Editing a small protein binder against TsaE

The target was TsaE, a tRNA threonylcarbamoyladenosine biosynthesis protein from Gammaproteobacteria.

Target sequence: MPTLLKEKLLDSEQTVLFGKRLSQVCDVATCIYLHGTLGAGKTTLTRGFIQGLGHVGNVKSPTYTLVEPYELSKWQVYHFDLYRLSDPEELEFMGIRDYFGDTSHCLVEWPEKGVGFLPEPDIDLTIAYVGEQREITLQANTDVGLRVLEQL

Starting binder: ESILELINKGDEKKALELAVKALKKVNPNKKLFKKKYGKLFEKARKNPEAYKEEVIKKGPVVMMFIILYLYERGEYEPAYIWLKWYMEYLENN

Here is the predicted structure of the unmutated complex.
Amino acid sequence: MPTLLKEKLLDSEQTVLFGKRLSQVCDVATCIYLHGTLGAGKTTLTRGFIQGLGHVGNVKSPTYTLVEPYELSKWQVYHFDLYRLSDPEELEFMGIRDYFGDTSHCLVEWPEKGVGFLPEPDIDLTIAYVGEQREITLQANTDVGLRVLEQL
Amino acid sequence: ESILELINKGDEKKALELAVKALKKVNPNKKLFKKKYGKLFEKARKNPEAYKEEVIKKGPVVMMFIILYLYERGEYEPAYIWLKWYMEYLENN
Repeated sequence: MPTLLKEKLLDSEQTVLFGKRLSQVCDVATCIYLHGTLGAGKTTLTRGFIQGLGHVGNVKSPTYTLVEPYELSKWQVYHFDLYRLSDPEELEFMGIRDYFGDTSHCLVEWPEKGVGFLPEPDIDLTIAYVGEQREITLQANTDVGLRVLEQL
Repeated sequence: ESILELINKGDEKKALELAVKALKKVNPNKKLFKKKYGKLFEKARKNPEAYKEEVIKKGPVVMMFIILYLYERGEYEPAYIWLKWYMEYLENN
């Protein structure tokens, strides 16, 4: 079973569609770290994921709180953007551990800002430019992550 | 209306109410915050100007909880002062 999956994405529409595909195979609570430079497509992928689970409306990076909850029919989905985090210890005050329950998916942008205070992700997902296109790379880190990659 | 728009209009009450509503989406560990930053919170409550730099150095989550906990105590004037500085922090970072 592969622990690594790579796929090329031509544009933002394919990034949204990948997010939707990913959401459809996350059949248990899944923690996904999103890596990539500013503008690479992390939030675009997150929008596809959340919309794929039934959200109607826009998905933007959290404005005021570093986290935006989405209460969907089957799932809670928590979208974190840690870009503005100053000290990883601050995550303790947010009650960070409570977001990673058995009925919630977590998508974490800029997870390196929280090193030492975030759980191990099921999947490390990287979006990088390759020429004029983007390449998405998924690294499974747990049995949950492996099952997700198997079904993609 | 956004929090920044309400601040620019001088609608302190609505700005603070909207901010606190957003901040309550965070699942705060109040016991841990009081243990680690209870003394800093009292300084920020009593003398916001004197402790502005010290609090900002702790980070945006500490600022968020200072706003939230001042609001919970009914101390709206200092809560609003910290809200304005928090919004400036977000704009510059």

Every structure here, and the effect of every edit, was inferred by computation rather than measured.

1. For binding to the target, E53D was predicted to be neutral. This edit shortened an acidic side chain in the binder's fourth helix. Neither version made lasting contact with the target, which probably explains the indifference. The starting design remained our baseline.

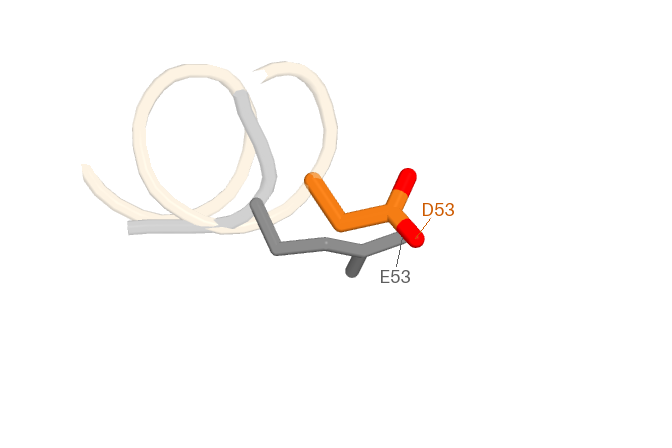
E53D, with the old side chain gray and the new one orange; target residues, blue in these close-ups, are too distant to appear here. Each close-up shows one of several predicted models, with close polar atoms joined by dashes; the text follows the consensus of the predictions, so the two can differ.

2. Against the target, the V61H mutant was predicted to perform far worse than the baseline. In the binder's fifth helix, V61 had rested against the target's E90 and M94, with a backbone hydrogen bond to E90. With histidine, no reliable bound arrangement emerged. A bulkier, polar ring presumably suited this snug, partly greasy spot poorly.

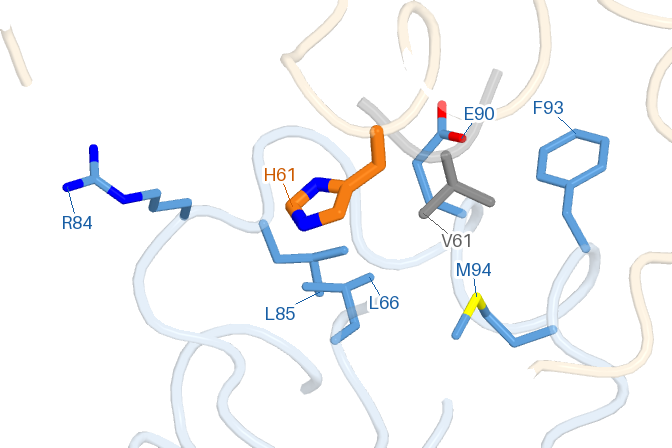
V61H beside target residues L66, R84, L85, E90, F93 and M94.

3. Next came A22K, whose modelled binding was on par with the baseline. The alanine, in the binder's second helix, had only grazed the target's Y64 and T65. Lysine reached far enough to lie against Y64, but that extra contact brought no evident benefit, so the alanine stayed.

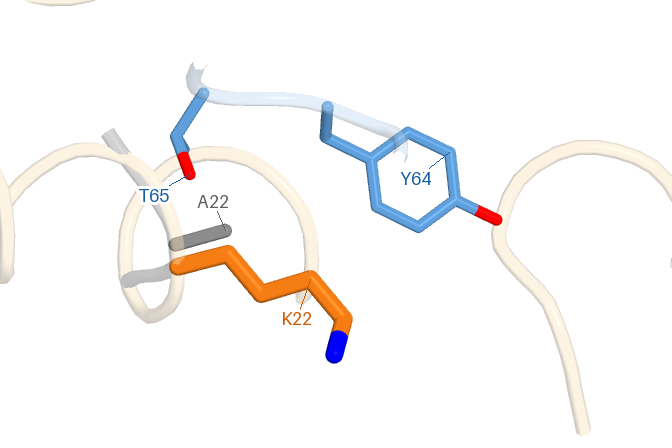
A22K near the target's Y64 and T65.

4. The Y89W mutant's predicted affinity rose above the baseline. In the binder's sixth helix, tyrosine had hydrogen-bonded to the backbone of the target's R84. Tryptophan leaned against that residue instead, while the binder's P60 lost its packing with the target's S86. A broad aromatic face can suit arginine well, and may have outweighed those losses. This mutant became the baseline.

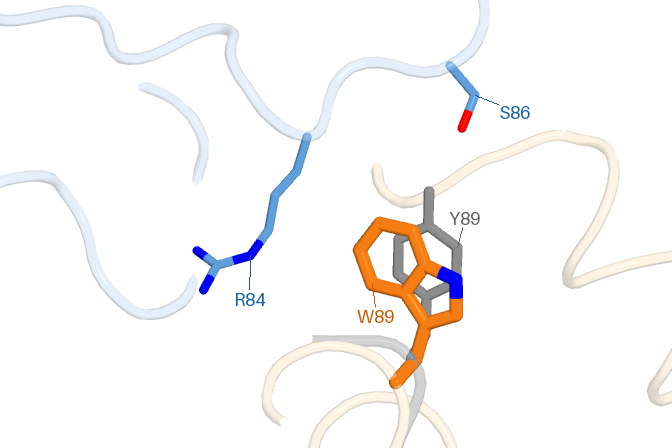
Y89W with the target's R84 and S86.

5. When L90F was introduced, predicted binding declined. The binder's L90, also in the sixth helix, sat against the target's Y64 and R84. Phenylalanine kept both partners and reached the target's T63 as well, so the contacts alone did not explain the decline. Perhaps the rigid ring fitted less comfortably than leucine.

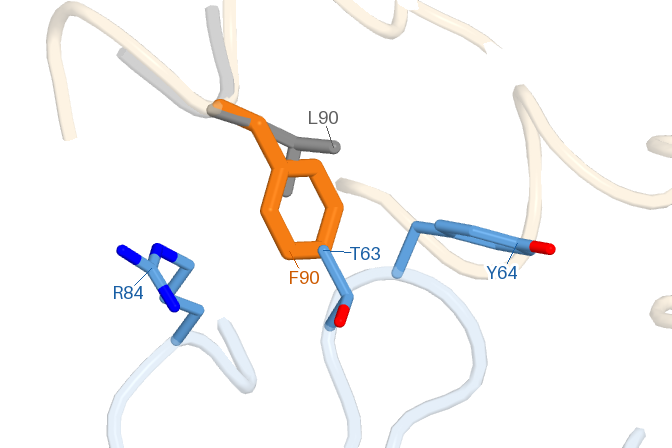
L90F among the target's T63, Y64 and R84.

6. What K36Y produced was essentially unaltered binding in the prediction. From the binder's third helix, lysine had formed a salt bridge with the target's E89 and touched its F93. Tyrosine gave up the bridge but still met F93. The charge pair therefore looked dispensable, at least with an aromatic replacement. The baseline kept its lysine.

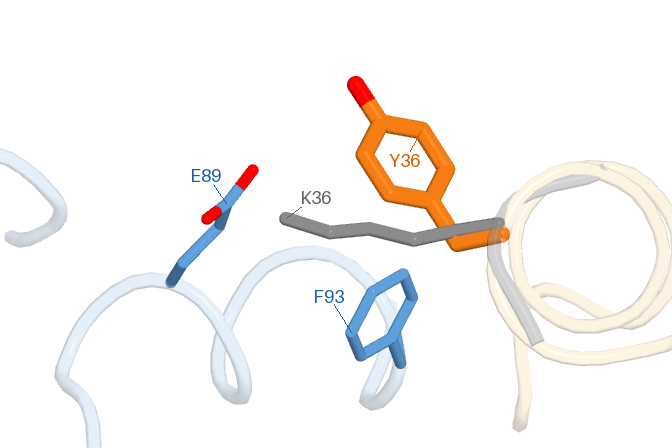
K36Y next to the target's E89 and F93.

7. Together, P60K and W89D were predicted to be severely detrimental. The binder's P60, in the fifth helix, had brushed the target's R84, L85, S86 and E90, while its W89 lay against R84. The mutant had no dependable placement on the target. Both new charges might have looked complementary to that neighborhood, but the edits also removed a rigid proline and a broad aromatic surface. We could not separate their effects.

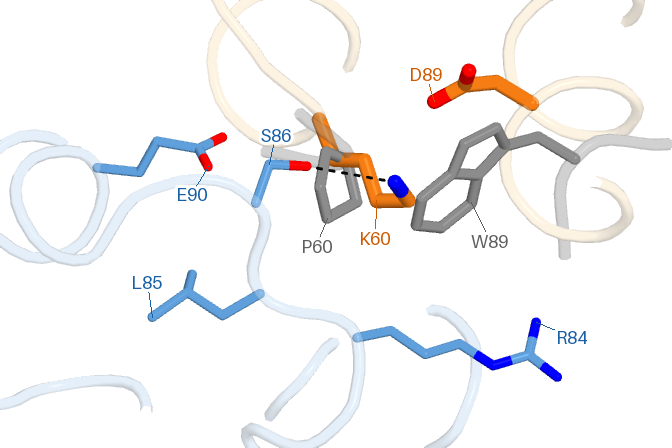
P60K and W89D with target residues R84, L85, S86 and E90.

8. The F65T mutant was computed to perform about as well as the baseline. In the binder's fifth helix, F65 had packed against the target's F93 and M94, whereas threonine made no persistent contact. Elsewhere, the binder's K25 gained packing with the target's E68, and its N27 lost a hydrogen bond to the target's D98. Apparently this ring was not essential, although the edit was not kept.

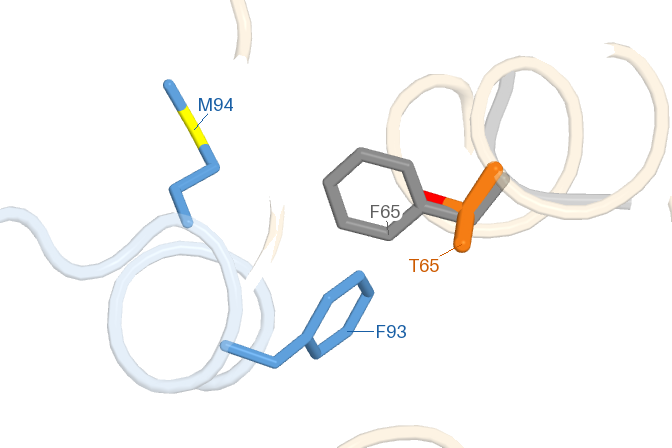
F65T beside the target's F93 and M94.

9. Then came P60A with L90F, and modelled binding was weaker than the baseline's. Unlike proline, alanine has a backbone NH, and the binder's A60 made a backbone hydrogen bond to the target's E90. However, the binder's V62 lost its own bond to that glutamate. The new F90 again touched the target's T63, Y64 and R84. Since L90F alone had already hurt, it may account for the decline, with P60A offering no rescue.

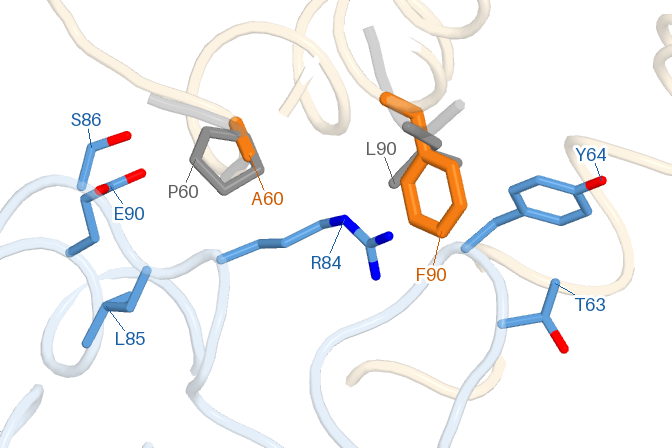
P60A and L90F with the target's T63, Y64, R84, L85, S86 and E90.

10. With K58R, predicted affinity stayed roughly level with the baseline. In the binder's fourth helix, both side chains only skimmed the target's S86 and E90. Exchanging one long, positive residue for another seemed to matter little, and the lysine remained.

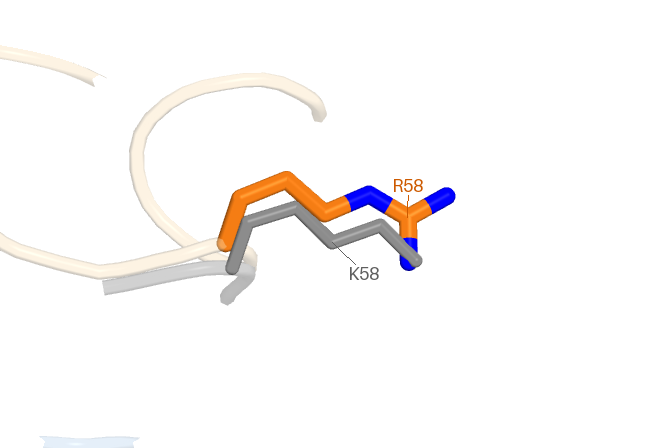
K58R, with no target residue near enough to be drawn.

11. When P28F entered the baseline, predicted binding improved greatly. In the loop between the binder's second and third helices, proline had made only glancing contact with the target's F93. Phenylalanine lightly touched both F93 and M94, while the binder's F65 stopped packing against F93. Such modest changes did not explain so large a gain. The ring may have suited this hydrophobic patch, or removing proline may have let the loop settle. This mutant became the baseline.

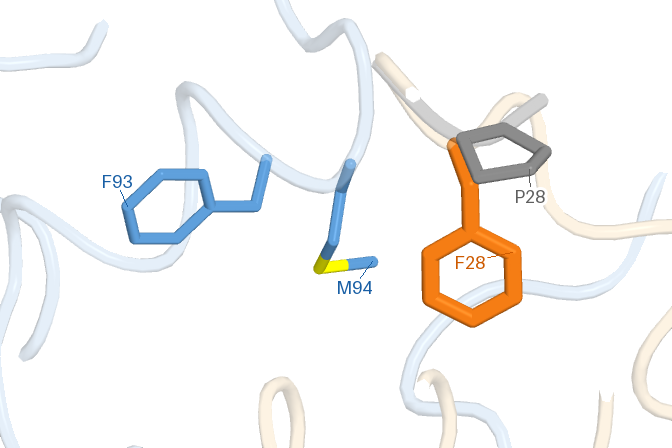
P28F near the target's F93 and M94.

12. What K58N produced was weaker predicted binding. The binder's lysine had been in faint contact with the target's S86 and E90, and asparagine grazed only E90. The binder's V62 also lost its backbone hydrogen bond to E90. Given that arginine had been tolerated, length or positive charge near this glutamate probably helped.

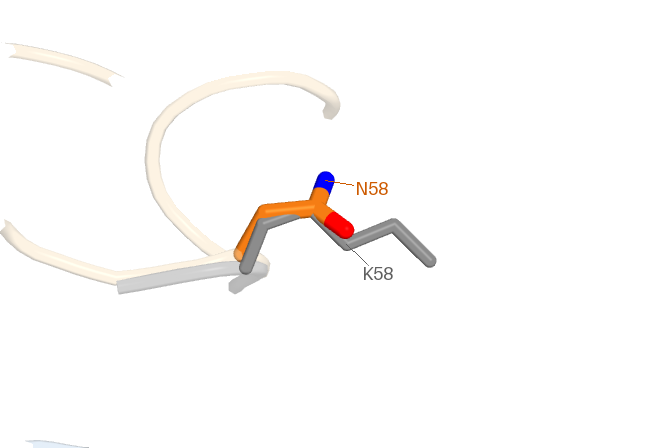
K58N, shown without target residues because none lies close enough.

13. For binding, V61K was predicted to be strongly detrimental. The binder's V61 now nestled against the target's E90, F93 and M94, still with its backbone bond to E90. With lysine, as with histidine, the binder found no convincing position. Despite the nearby glutamate, this site appeared to favor a compact, nonpolar side chain.

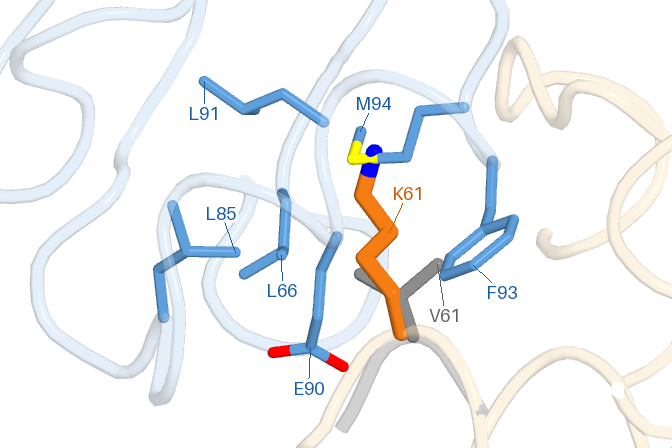
V61K laid onto the earlier design's pose, among the target's L66, L85, E90, L91, F93 and M94.

14. The mutant combining V61L and Y86E was predicted to perform far worse than the baseline. The binder's L61 kept valine's contacts with the target's E90 and M94, and exchanged F93 for L66 and L85. In the binder's sixth helix, E86 still touched the target's Y64 but lacked the former tyrosine's hydrogen bond to its backbone. Elsewhere, the binder's L23 gained contact with Y64, its N27 lost a backbone bond to the target's G95, and its M64 left the target's L66. Crowding by leucine, loss of the tyrosine, or both could have been responsible.

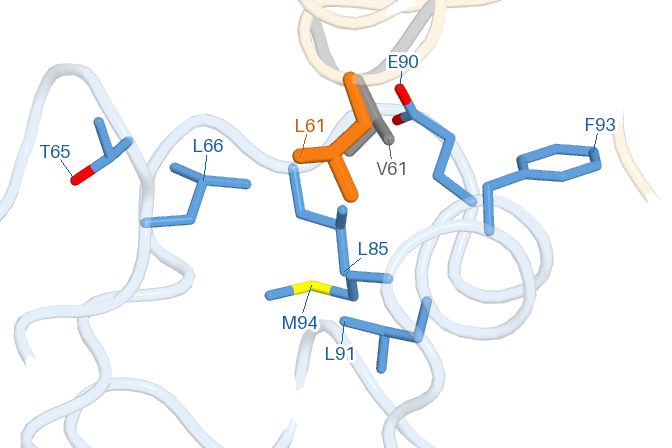
V61L amid target residues T65, L66, L85, E90, L91, F93 and M94.

15. Next came A22E with M64Q, whose modelled binding was stronger than the baseline's. The binder's E22 lay against the target's Y64, as alanine had by then, but brought a like charge near the target's E68. In the binder's fifth helix, Q64 traded methionine's packing against the target's T65 and L66 for a hydrogen bond to the backbone of Y64. The binder's K25 and V61 gained packing with the target's E68 and L66, respectively, while its V26 lost contact with the target's V67. The new hydrogen bond was a plausible benefit, but neither edit was tested alone. Both were carried forward.

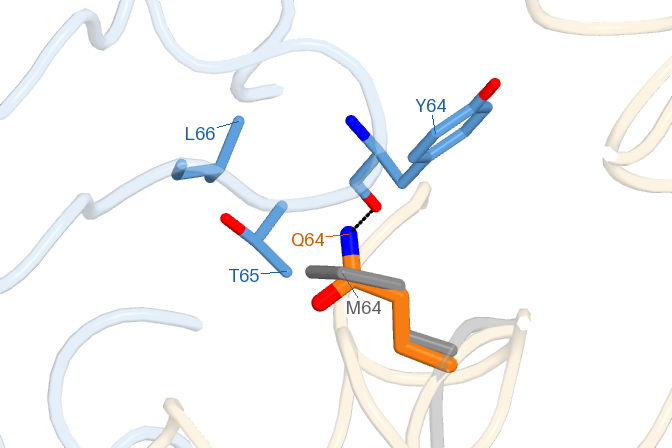
M64Q beside the target's Y64, T65 and L66.

That mutant was the best overall, carrying A22E, P28F, M64Q and Y89W. It was predicted to bind far better than the starting design, with a confidently modelled interface.

Final binder: ESILELINKGDEKKALELAVKELKKVNFNKKLFKKKYGKLFEKARKNPEAYKEEVIKKGPVVMQFIILYLYERGEYEPAYIWLKWYMEWLENN

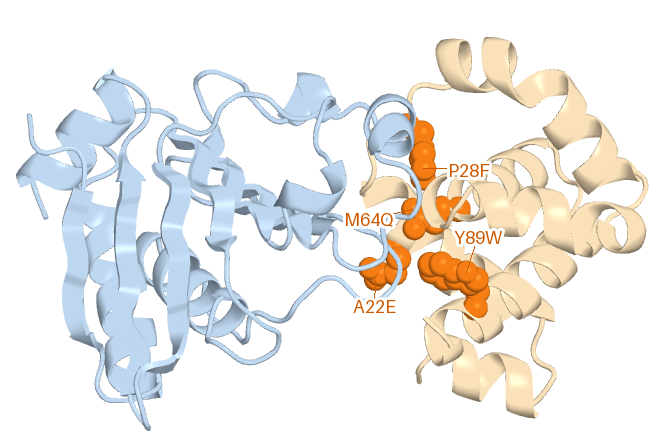
The final complex, with the target pale blue, the binder pale orange and the side chains that differ from the start as orange spheres.

So what did the predictions favor against this target? Around its F93 and M94, they favored hydrophobic cover, with compact valine at binder position 61 and phenylalanine at 28, supported by the binder's V26, L32, F33 and Y37. The backbone of binder residues 61 and 62 bonded to the target's E90, with a long, positive side chain preferred nearby at 58. The binder's N27 and N29 added hydrogen bonds along the target's F93, G95, D98 and Y99, and its K25 paired with the target's E68.

Around the target's Y64 and R84, the predictions favored tryptophan at binder position 89 and leucine at 90. The best design also offered the Y64 backbone hydrogen-bonding partners at binder positions 64 and 86, although neither was tested in isolation.

The binder edits to avoid, by these predictions, were histidine or lysine at 61, phenylalanine at 90, asparagine at 58, and the pairs P60K with W89D and V61L with Y86E. Extra contacts or a nearby opposite charge did not by themselves ensure better predicted binding.